Researcher: The target is a bacterial large polyvalent protein associated domain-containing protein.

Target sequence: MEVKLTYKGMDSWSRPVYEDENGTLWKDVDPRKHREPDLCTSVYNAFDGEPDTNMKYMNKYEYAELVFIPERVTW

Starting nanobody, numbered sequentially: QLQLVESGGGLVQAGGSLRLSCTASGSYDSMGWFRQGPGKEREFVAYIYSDDGSIYYADSVKGRFTISRDNAKNTLYLQMNSLKSEDTAVYYCAALQRLPPRVRYVWGKGTRVTVSS

A model of the two together, with the target as the first chain:
């Protein structure tokens, strides 16, 4: 499946935050330029929430193709 | 279970220097310093990744603060130079820990830094 991730800004932790098509917020906890994104949900779906569940351990997303809109934001 | 203990906070005059320490009792993926000033949200200060040693700073502290690590002591340092009153805050170390299916921060209790004019 395809997951469209619209960039919403940097949180207070300097983590890029994206919103998917269902309104779920995902933060990239490893935004280094030469690293794969490491996306986590945010506690209470809050923009400044702490990281929670990591996408790579969720069966729903096992074969997901990530589309960053307009692009992946890195440090 | 991972524990972080900060030390080195205190009262210092503007233009002065302090060195903060954070000792970790276990393994982590990355670690950094955050701060919370009076009436403000907790904010990023400096960060280091364990795998390649890459280092990142908030714009407000670049050129004044230096993060470093002593792996033998499992200790993270923050050298703070040219301190300003706006640097007054409780400083926290935090470590990113992978505990599948979660990725979470573990926080220290904080150390207070007060910069007087």
């Amino acid at each position: 499946m395809e997951v469209k991730l619209t960039y919403k800004g940097m949180d207070s932790w300097s983590r890029p935050v994206y919103e998917d098509e269902n309104g779920t917020l995902w933060k990239d906890v490893d935004p280094r330029k030469h690293r794969e994104p490491d996306l986590c949900t945010s506690v209470y779906n809050a923009f400044d929430g702490e990281p929670d569940t990591n996408m790579k351990y969720m069966n729903k997303y096992e074969y997901a193709e990530l589309v960053f809109i307009p692009e992946r934001v890195t440090w | 279970q991972l524990q972080l203990v900060e030390s080195g906070g205190g009262l210092v005059q503007a233009g002065g220097s302090l060195r903060l320490s954070c000792t970790a009792s276990g393994s982590y993926d990355s670690m950094g310093w955050f701060r919370q000033g009076p009436g403000k949200e907790r904010e990023f200060v400096a960060y280091i990744y364990s795998d390649d040693g890459s280092i990142y700073y908030a714009d407000s502290v670049k050129g004044r603060f230096t993060i470093s690590r002593d792996n033998a002591k499992n200790t993270l340092y923050l050298q703070m130079n040219s301190l300003k009153s706006e640097d007054t805050a409780v400083y926290y170390c935090a470590a990113l820990q992978r505990l599948p299916p979660r990725v979470r921060y573990v926080w220290g209790k904080g150390t207070r830094v007060t910069v007087s004019s």

Modeller: All structures and outcomes here are computed predictions, untested by experiment.

Researcher: The first step is Leu96Val in the binder, where leucine rests against target Val29. What happens?

Modeller: Predicted affinity falls, so the starting design remains the incumbent. Valine loses Val29 and only grazes target Trp13 and Arg15, probably because it is too short.

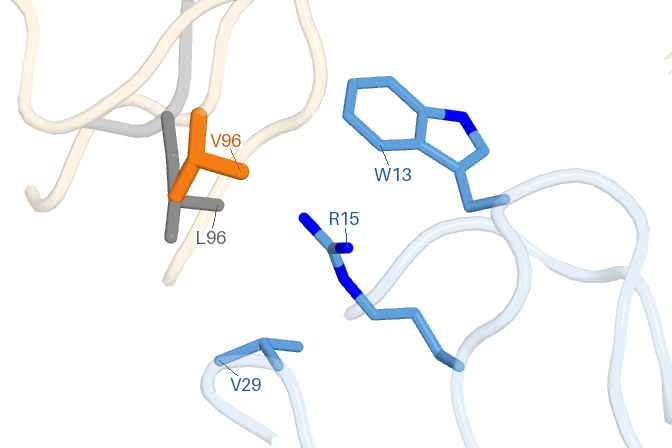
Leu96Val beside target Trp13, Arg15 and Val29, with the old side chain gray, the new one orange and target residues blue. Each close-up shows one of several predicted models, with close polar atoms joined by dashes; the text goes by what most predictions agree on, which may be fewer bonds.

Researcher: What about Leu96Met, at that same contact with target Val29?

Modeller: Predicted affinity holds about level, and leucine stays. Methionine still reaches Val29, suggesting that a flexible hydrophobic chain of similar size serves equally well.

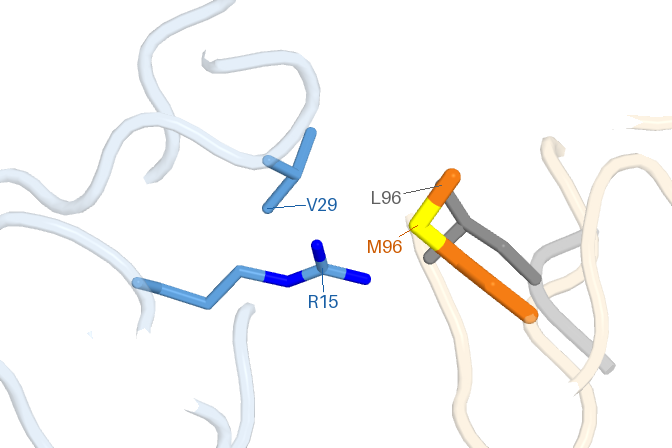
Leu96Met with target Arg15 and Val29.

Researcher: Binder Pro101 lies against target Tyr57 and shares a backbone hydrogen bond with target Asn54. What does Pro101Tyr do?

Modeller: The modelled interface deteriorates. Tyrosine keeps Tyr57, but the hydrogen bond disappears, and binder Leu96, Pro100 and Val103 each lose packing. Proline's rigidity probably holds this loop in shape.

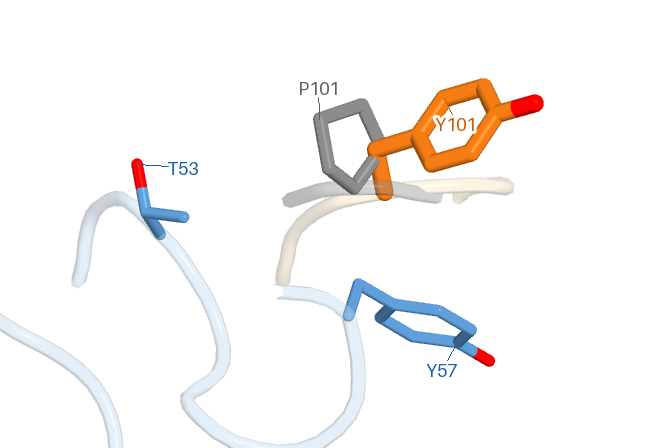
Pro101Tyr with target Thr53 and Tyr57.

Researcher: And Tyr56Phe, where the tyrosine touches target Arg32 and Trp75?

Modeller: Predicted binding is much the same, so tyrosine stays. Phenylalanine keeps both contacts, and the hydroxyl seems dispensable, although binder Tyr47 and Tyr49 lose hydrogen bonds to target Arg15.

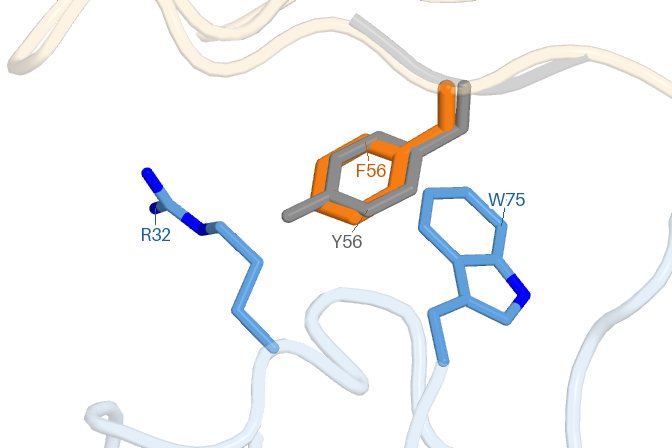
Tyr56Phe with target Arg32 and Trp75.

Researcher: Binder Tyr105 contacts target Trp13 and Pro51 and hydrogen-bonds to Arg15. How does Tyr105Asp fare?

Modeller: The modelled interaction gets stronger, making this the incumbent. Aspartate keeps the packing and forms a salt bridge with Arg15. Some hydrogen bonds elsewhere go, but binder Tyr47 and Ala94 now reach Trp13. Both the charge and a closer fit around a smaller residue may help.

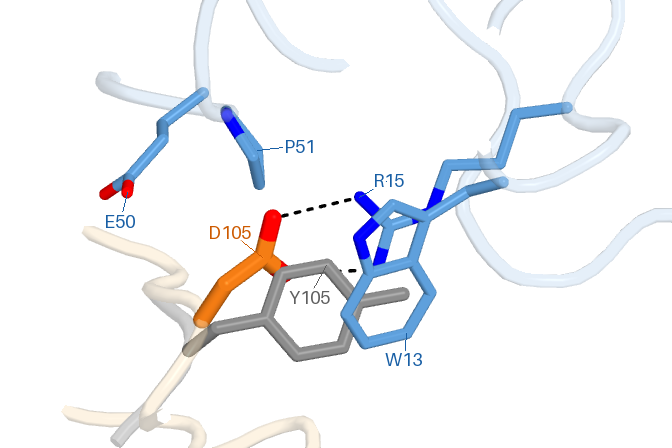
Tyr105Asp with target Trp13, Arg15, Glu50 and Pro51.

Researcher: Next is Tyr47Trp/Pro100Ile. The tyrosine touches target Trp13 and Trp75, and the proline touches target Tyr57.

Modeller: This is expected to be a weaker binder. Both replacements keep those partners, but binder Phe44 loses its backbone hydrogen bond with target Ser12. Added bulk may shift the fit, though neither substitution can be blamed individually.

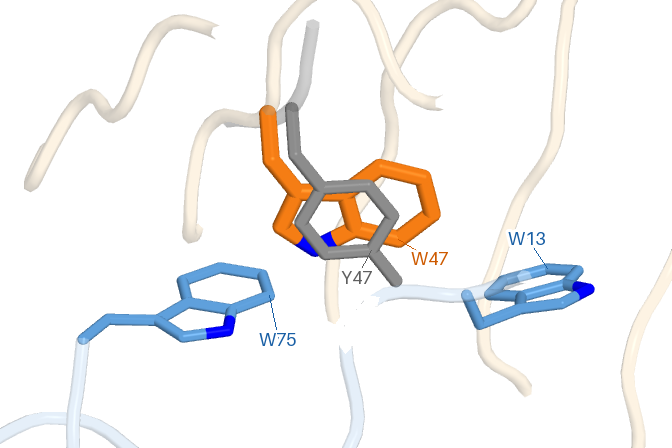
Tyr47Trp with target Trp13 and Trp75.

Researcher: What of Ser50Trp/Asp105Tyr? The serine has no lasting target contact, while the aspartate pairs with target Arg15.

Modeller: Predicted affinity falls sharply. Tryptophan finds no stable partner, the salt bridge reverts to a hydrogen bond, and binder Tyr47 and Ala94 leave target Trp13. Restoring tyrosine probably undoes the earlier gain, and tryptophan may add its own cost.

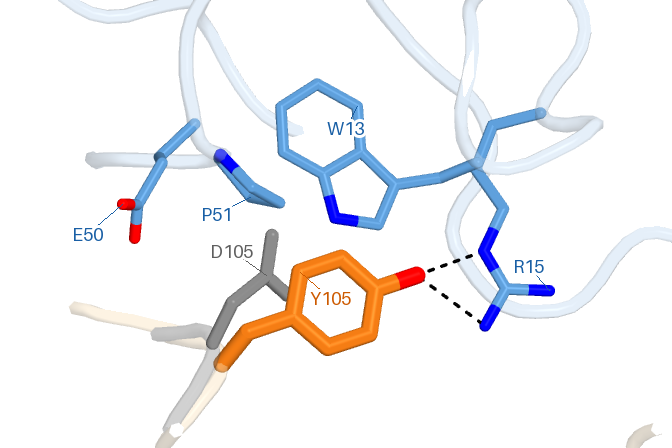
Asp105Tyr with target Trp13, Arg15, Glu50 and Pro51.

Researcher: Met31Ile/Asp105Gln also replaces that partner of target Arg15, along with a methionine lacking any consistent target contact.

Modeller: The modelled interface improves, and both substitutions enter the incumbent. Glutamine hydrogen-bonds to Arg15 and touches target Trp13, Glu50 and Pro51, while isoleucine makes no regular contact. A neutral amide may suit the acidic Glu50 better, or isoleucine may help internally; this step cannot separate them.

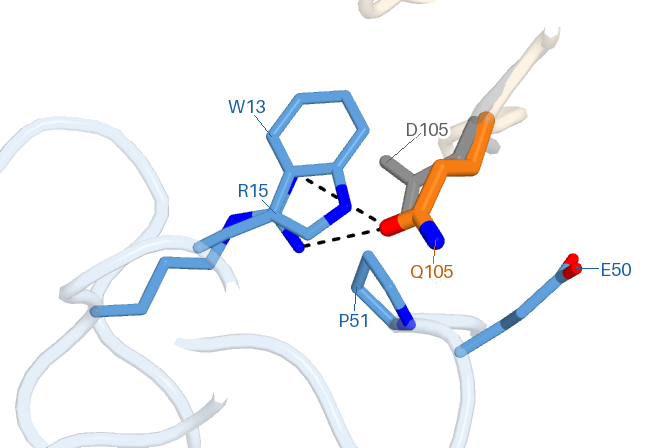
Asp105Gln with target Trp13, Arg15, Glu50 and Pro51.

Researcher: And Gln105Tyr alone, where glutamine meets those four target residues?

Modeller: It is predicted to weaken binding greatly. Tyrosine lies against target Trp13, Arg15 and Pro51 without the hydrogen bond, and binder Tyr47 and Ala94 again lose Trp13. The ring seems too bulky to let them settle there.

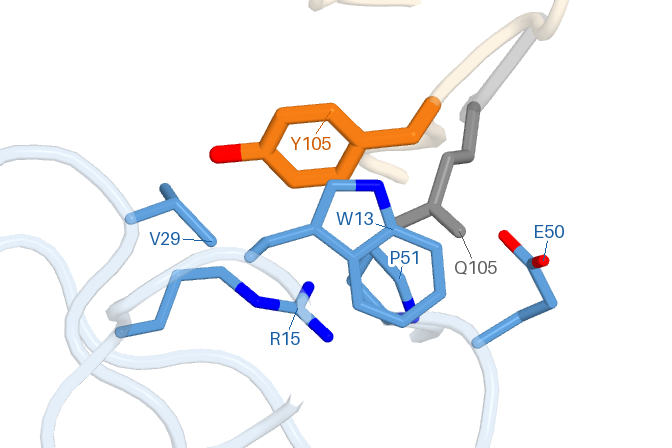
Gln105Tyr with target Trp13, Arg15, Glu50 and Pro51.

Researcher: Binder Asp51 forms salt bridges with target Arg32 and Arg35, as binder Arg102 does with target Asp52. What follows from Asp51Ser/Arg102Gln?

Modeller: The modelled interaction gets much weaker. Serine merely brushes Arg32, and glutamine holds target Asp52 through packing and a hydrogen bond. Losing the charge pairs probably explains it, though each substitution's share is unclear.

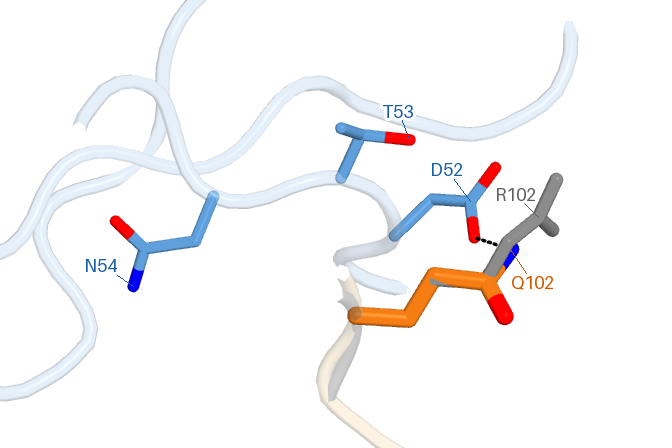
Arg102Gln with target Asp52, Thr53 and Asn54.

Researcher: Asp51Glu keeps the charge facing target Arg32 and Arg35. What is the result?

Modeller: Predicted affinity falls. Both salt bridges persist, so the contacts don't explain it; perhaps the longer chain fits less comfortably.

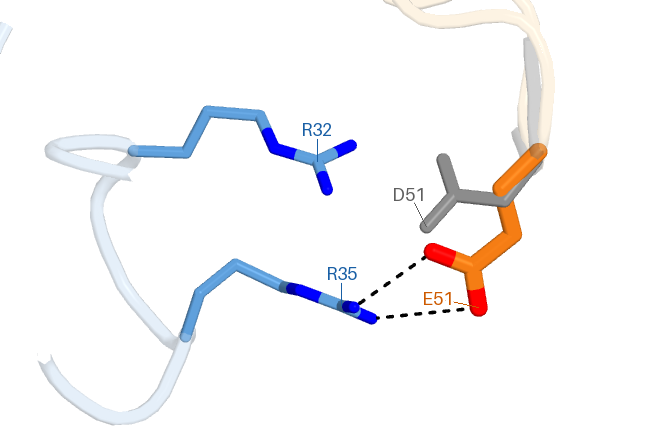
Asp51Glu with target Arg32 and Arg35.

Researcher: How about Tyr56Gln, removing the ring that meets target Arg32 and Trp75?

Modeller: Expected binding hardly changes, and the incumbent stands. Glutamine keeps only Trp75, suggesting this position's contact with Arg32 matters little.

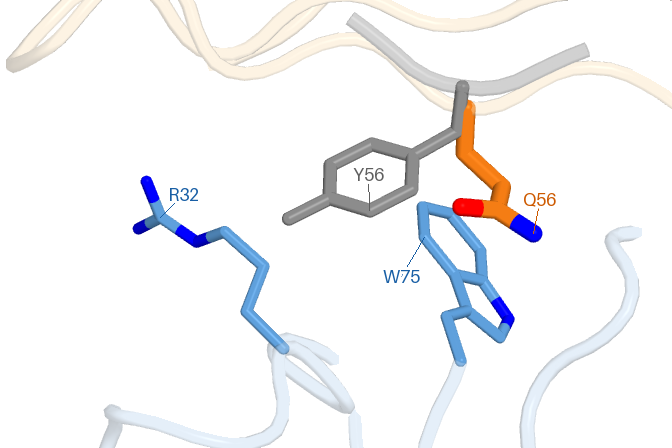
Tyr56Gln with target Arg32 and Trp75.

Researcher: And Asp51Gln, at the salt bridges to target Arg32 and Arg35?

Modeller: The modelled interface deteriorates badly. Glutamine loses both bridges and scarcely reaches Arg35. Since similarly sized glutamate costs less, the negative charge appears important.

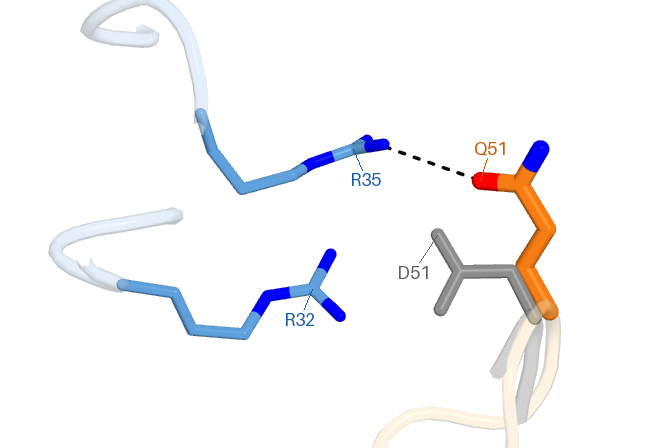
Asp51Gln with target Arg32 and Arg35.

Researcher: Asp51Trp/Val103Ala changes that bridging aspartate plus a valine that touches target Cys40 and Pro51 and hydrogen-bonds, backbone to backbone, with target Asp52.

Modeller: A far weaker binder is expected. Tryptophan leans on target Arg35 without salt bridges, and alanine retains only the backbone bond. The lost charge could account for much of this, leaving alanine's effect uncertain.

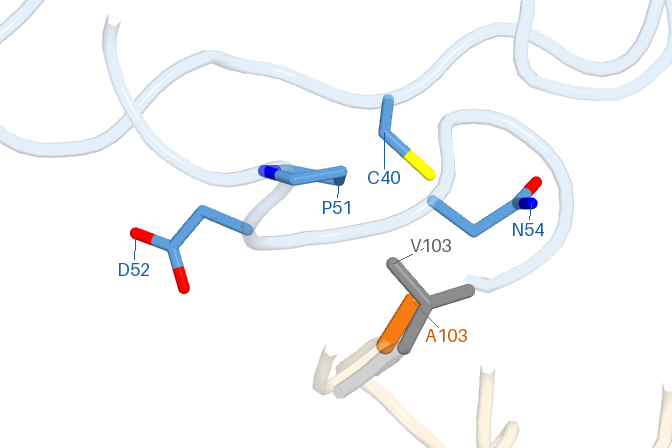
Val103Ala with target Cys40, Pro51, Asp52 and Asn54.

Researcher: Binder Ser54 only skims target Arg32. What does Ser54Tyr do?

Modeller: Predicted affinity rises, and this becomes the incumbent. Tyrosine lies against target Arg32 and Trp75, taking over the Arg32 contact from binder Tyr56, while binder Tyr49 gains a hydrogen bond to the backbone of target Val29. The ring probably offers the flat arginine and tryptophan groups a surface that serine cannot.

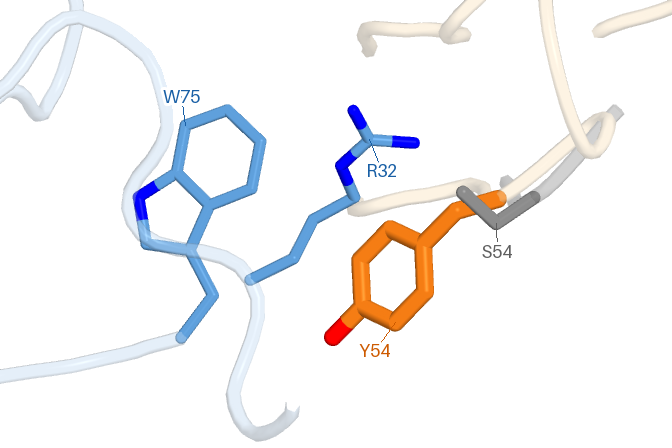
Ser54Tyr with target Arg32 and Trp75.

Researcher: And Arg102Lys, at the salt bridge to target Asp52?

Modeller: The modelled interaction is about as strong, so arginine stays. Lysine preserves the bridge and packing, suggesting either positive side chain serves.

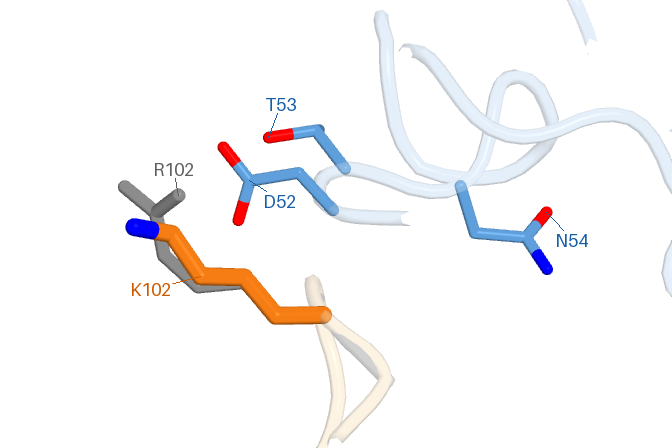
Arg102Lys with target Asp52, Thr53 and Asn54.

Researcher: What about Val103Trp, where valine sits against target Cys40, Pro51 and Asp52?

Modeller: Predicted affinity is essentially unchanged, and valine stays. Tryptophan keeps the backbone bond, reaches target Val29 and hydrogen-bonds to target Asn54. However, binder Phe44 loses target Trp75 and binder Gln105 loses Pro51, possibly cancelling the gains.

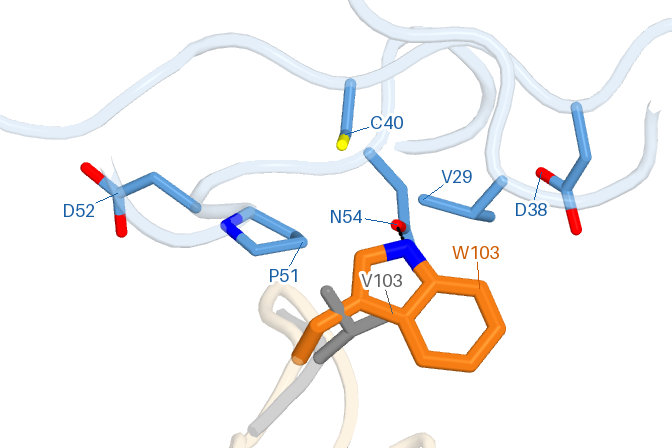
Val103Trp with target Val29, Cys40, Pro51, Asp52 and Asn54.

Researcher: And Leu96Trp, at leucine's contact with target Val29?

Modeller: This is predicted to weaken binding substantially. Tryptophan still touches Val29, but binder Phe44 loses target Trp13 and Trp75. The large ring may push the partners out of alignment.

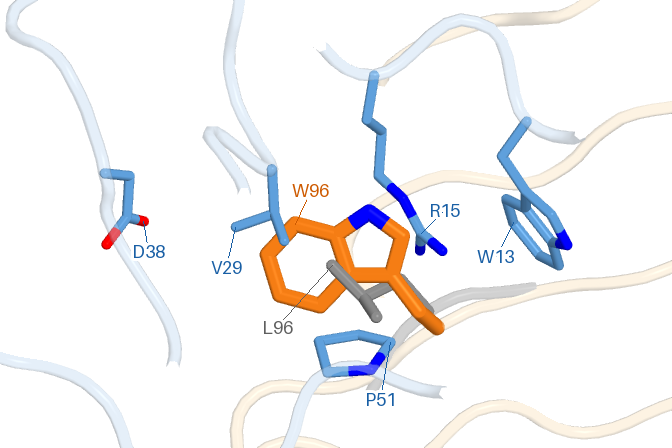
Leu96Trp with target Trp13, Arg15, Val29, Asp38 and Pro51.

Researcher: Which design comes out best?

Modeller: The one carrying Met31Ile/Ser54Tyr/Tyr105Gln. It has a confidently modelled interface and is expected to be a much stronger binder than the start.

Its sequence: QLQLVESGGGLVQAGGSLRLSCTASGSYDSIGWFRQGPGKEREFVAYIYSDDGYIYYADSVKGRFTISRDNAKNTLYLQMNSLKSEDTAVYYCAALQRLPPRVRQVWGKGTRVTVSS

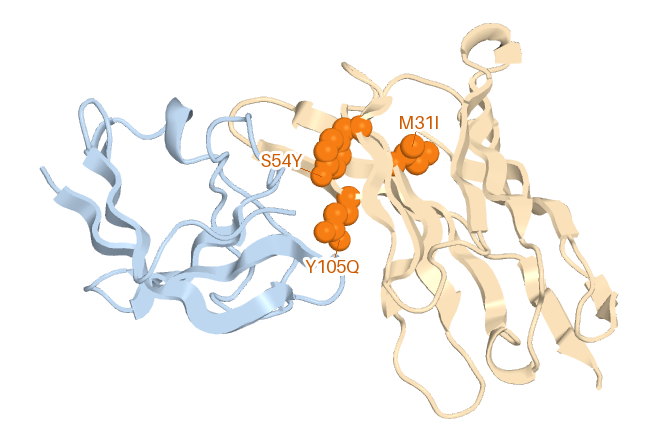
The final complex, with the target pale blue, the binder pale orange and side chains differing from the start as orange spheres.

Researcher: What does this target want from a binder?

Modeller: The predictions favor aromatic cover for its tryptophans: binder Phe34, Phe44, Tyr47 and Trp107 around target Trp13, and binder Tyr49 and Tyr54 against target Trp75 and Arg32. They also favor matched charges, particularly a short acid at binder position 51 facing target Arg32 and Arg35. Arginine or lysine at binder 102 suits target Asp52.

Elsewhere in the binder, they favor a medium hydrophobic residue at 96, proline at 101, and a polar residue smaller than tyrosine at 105 that can bond to target Arg15. Position 56 tolerates phenylalanine or glutamine, and 103 tolerates tryptophan. They argue against neutralizing or lengthening Asp51, putting valine or tryptophan at 96, and placing tyrosine at 101 or 105.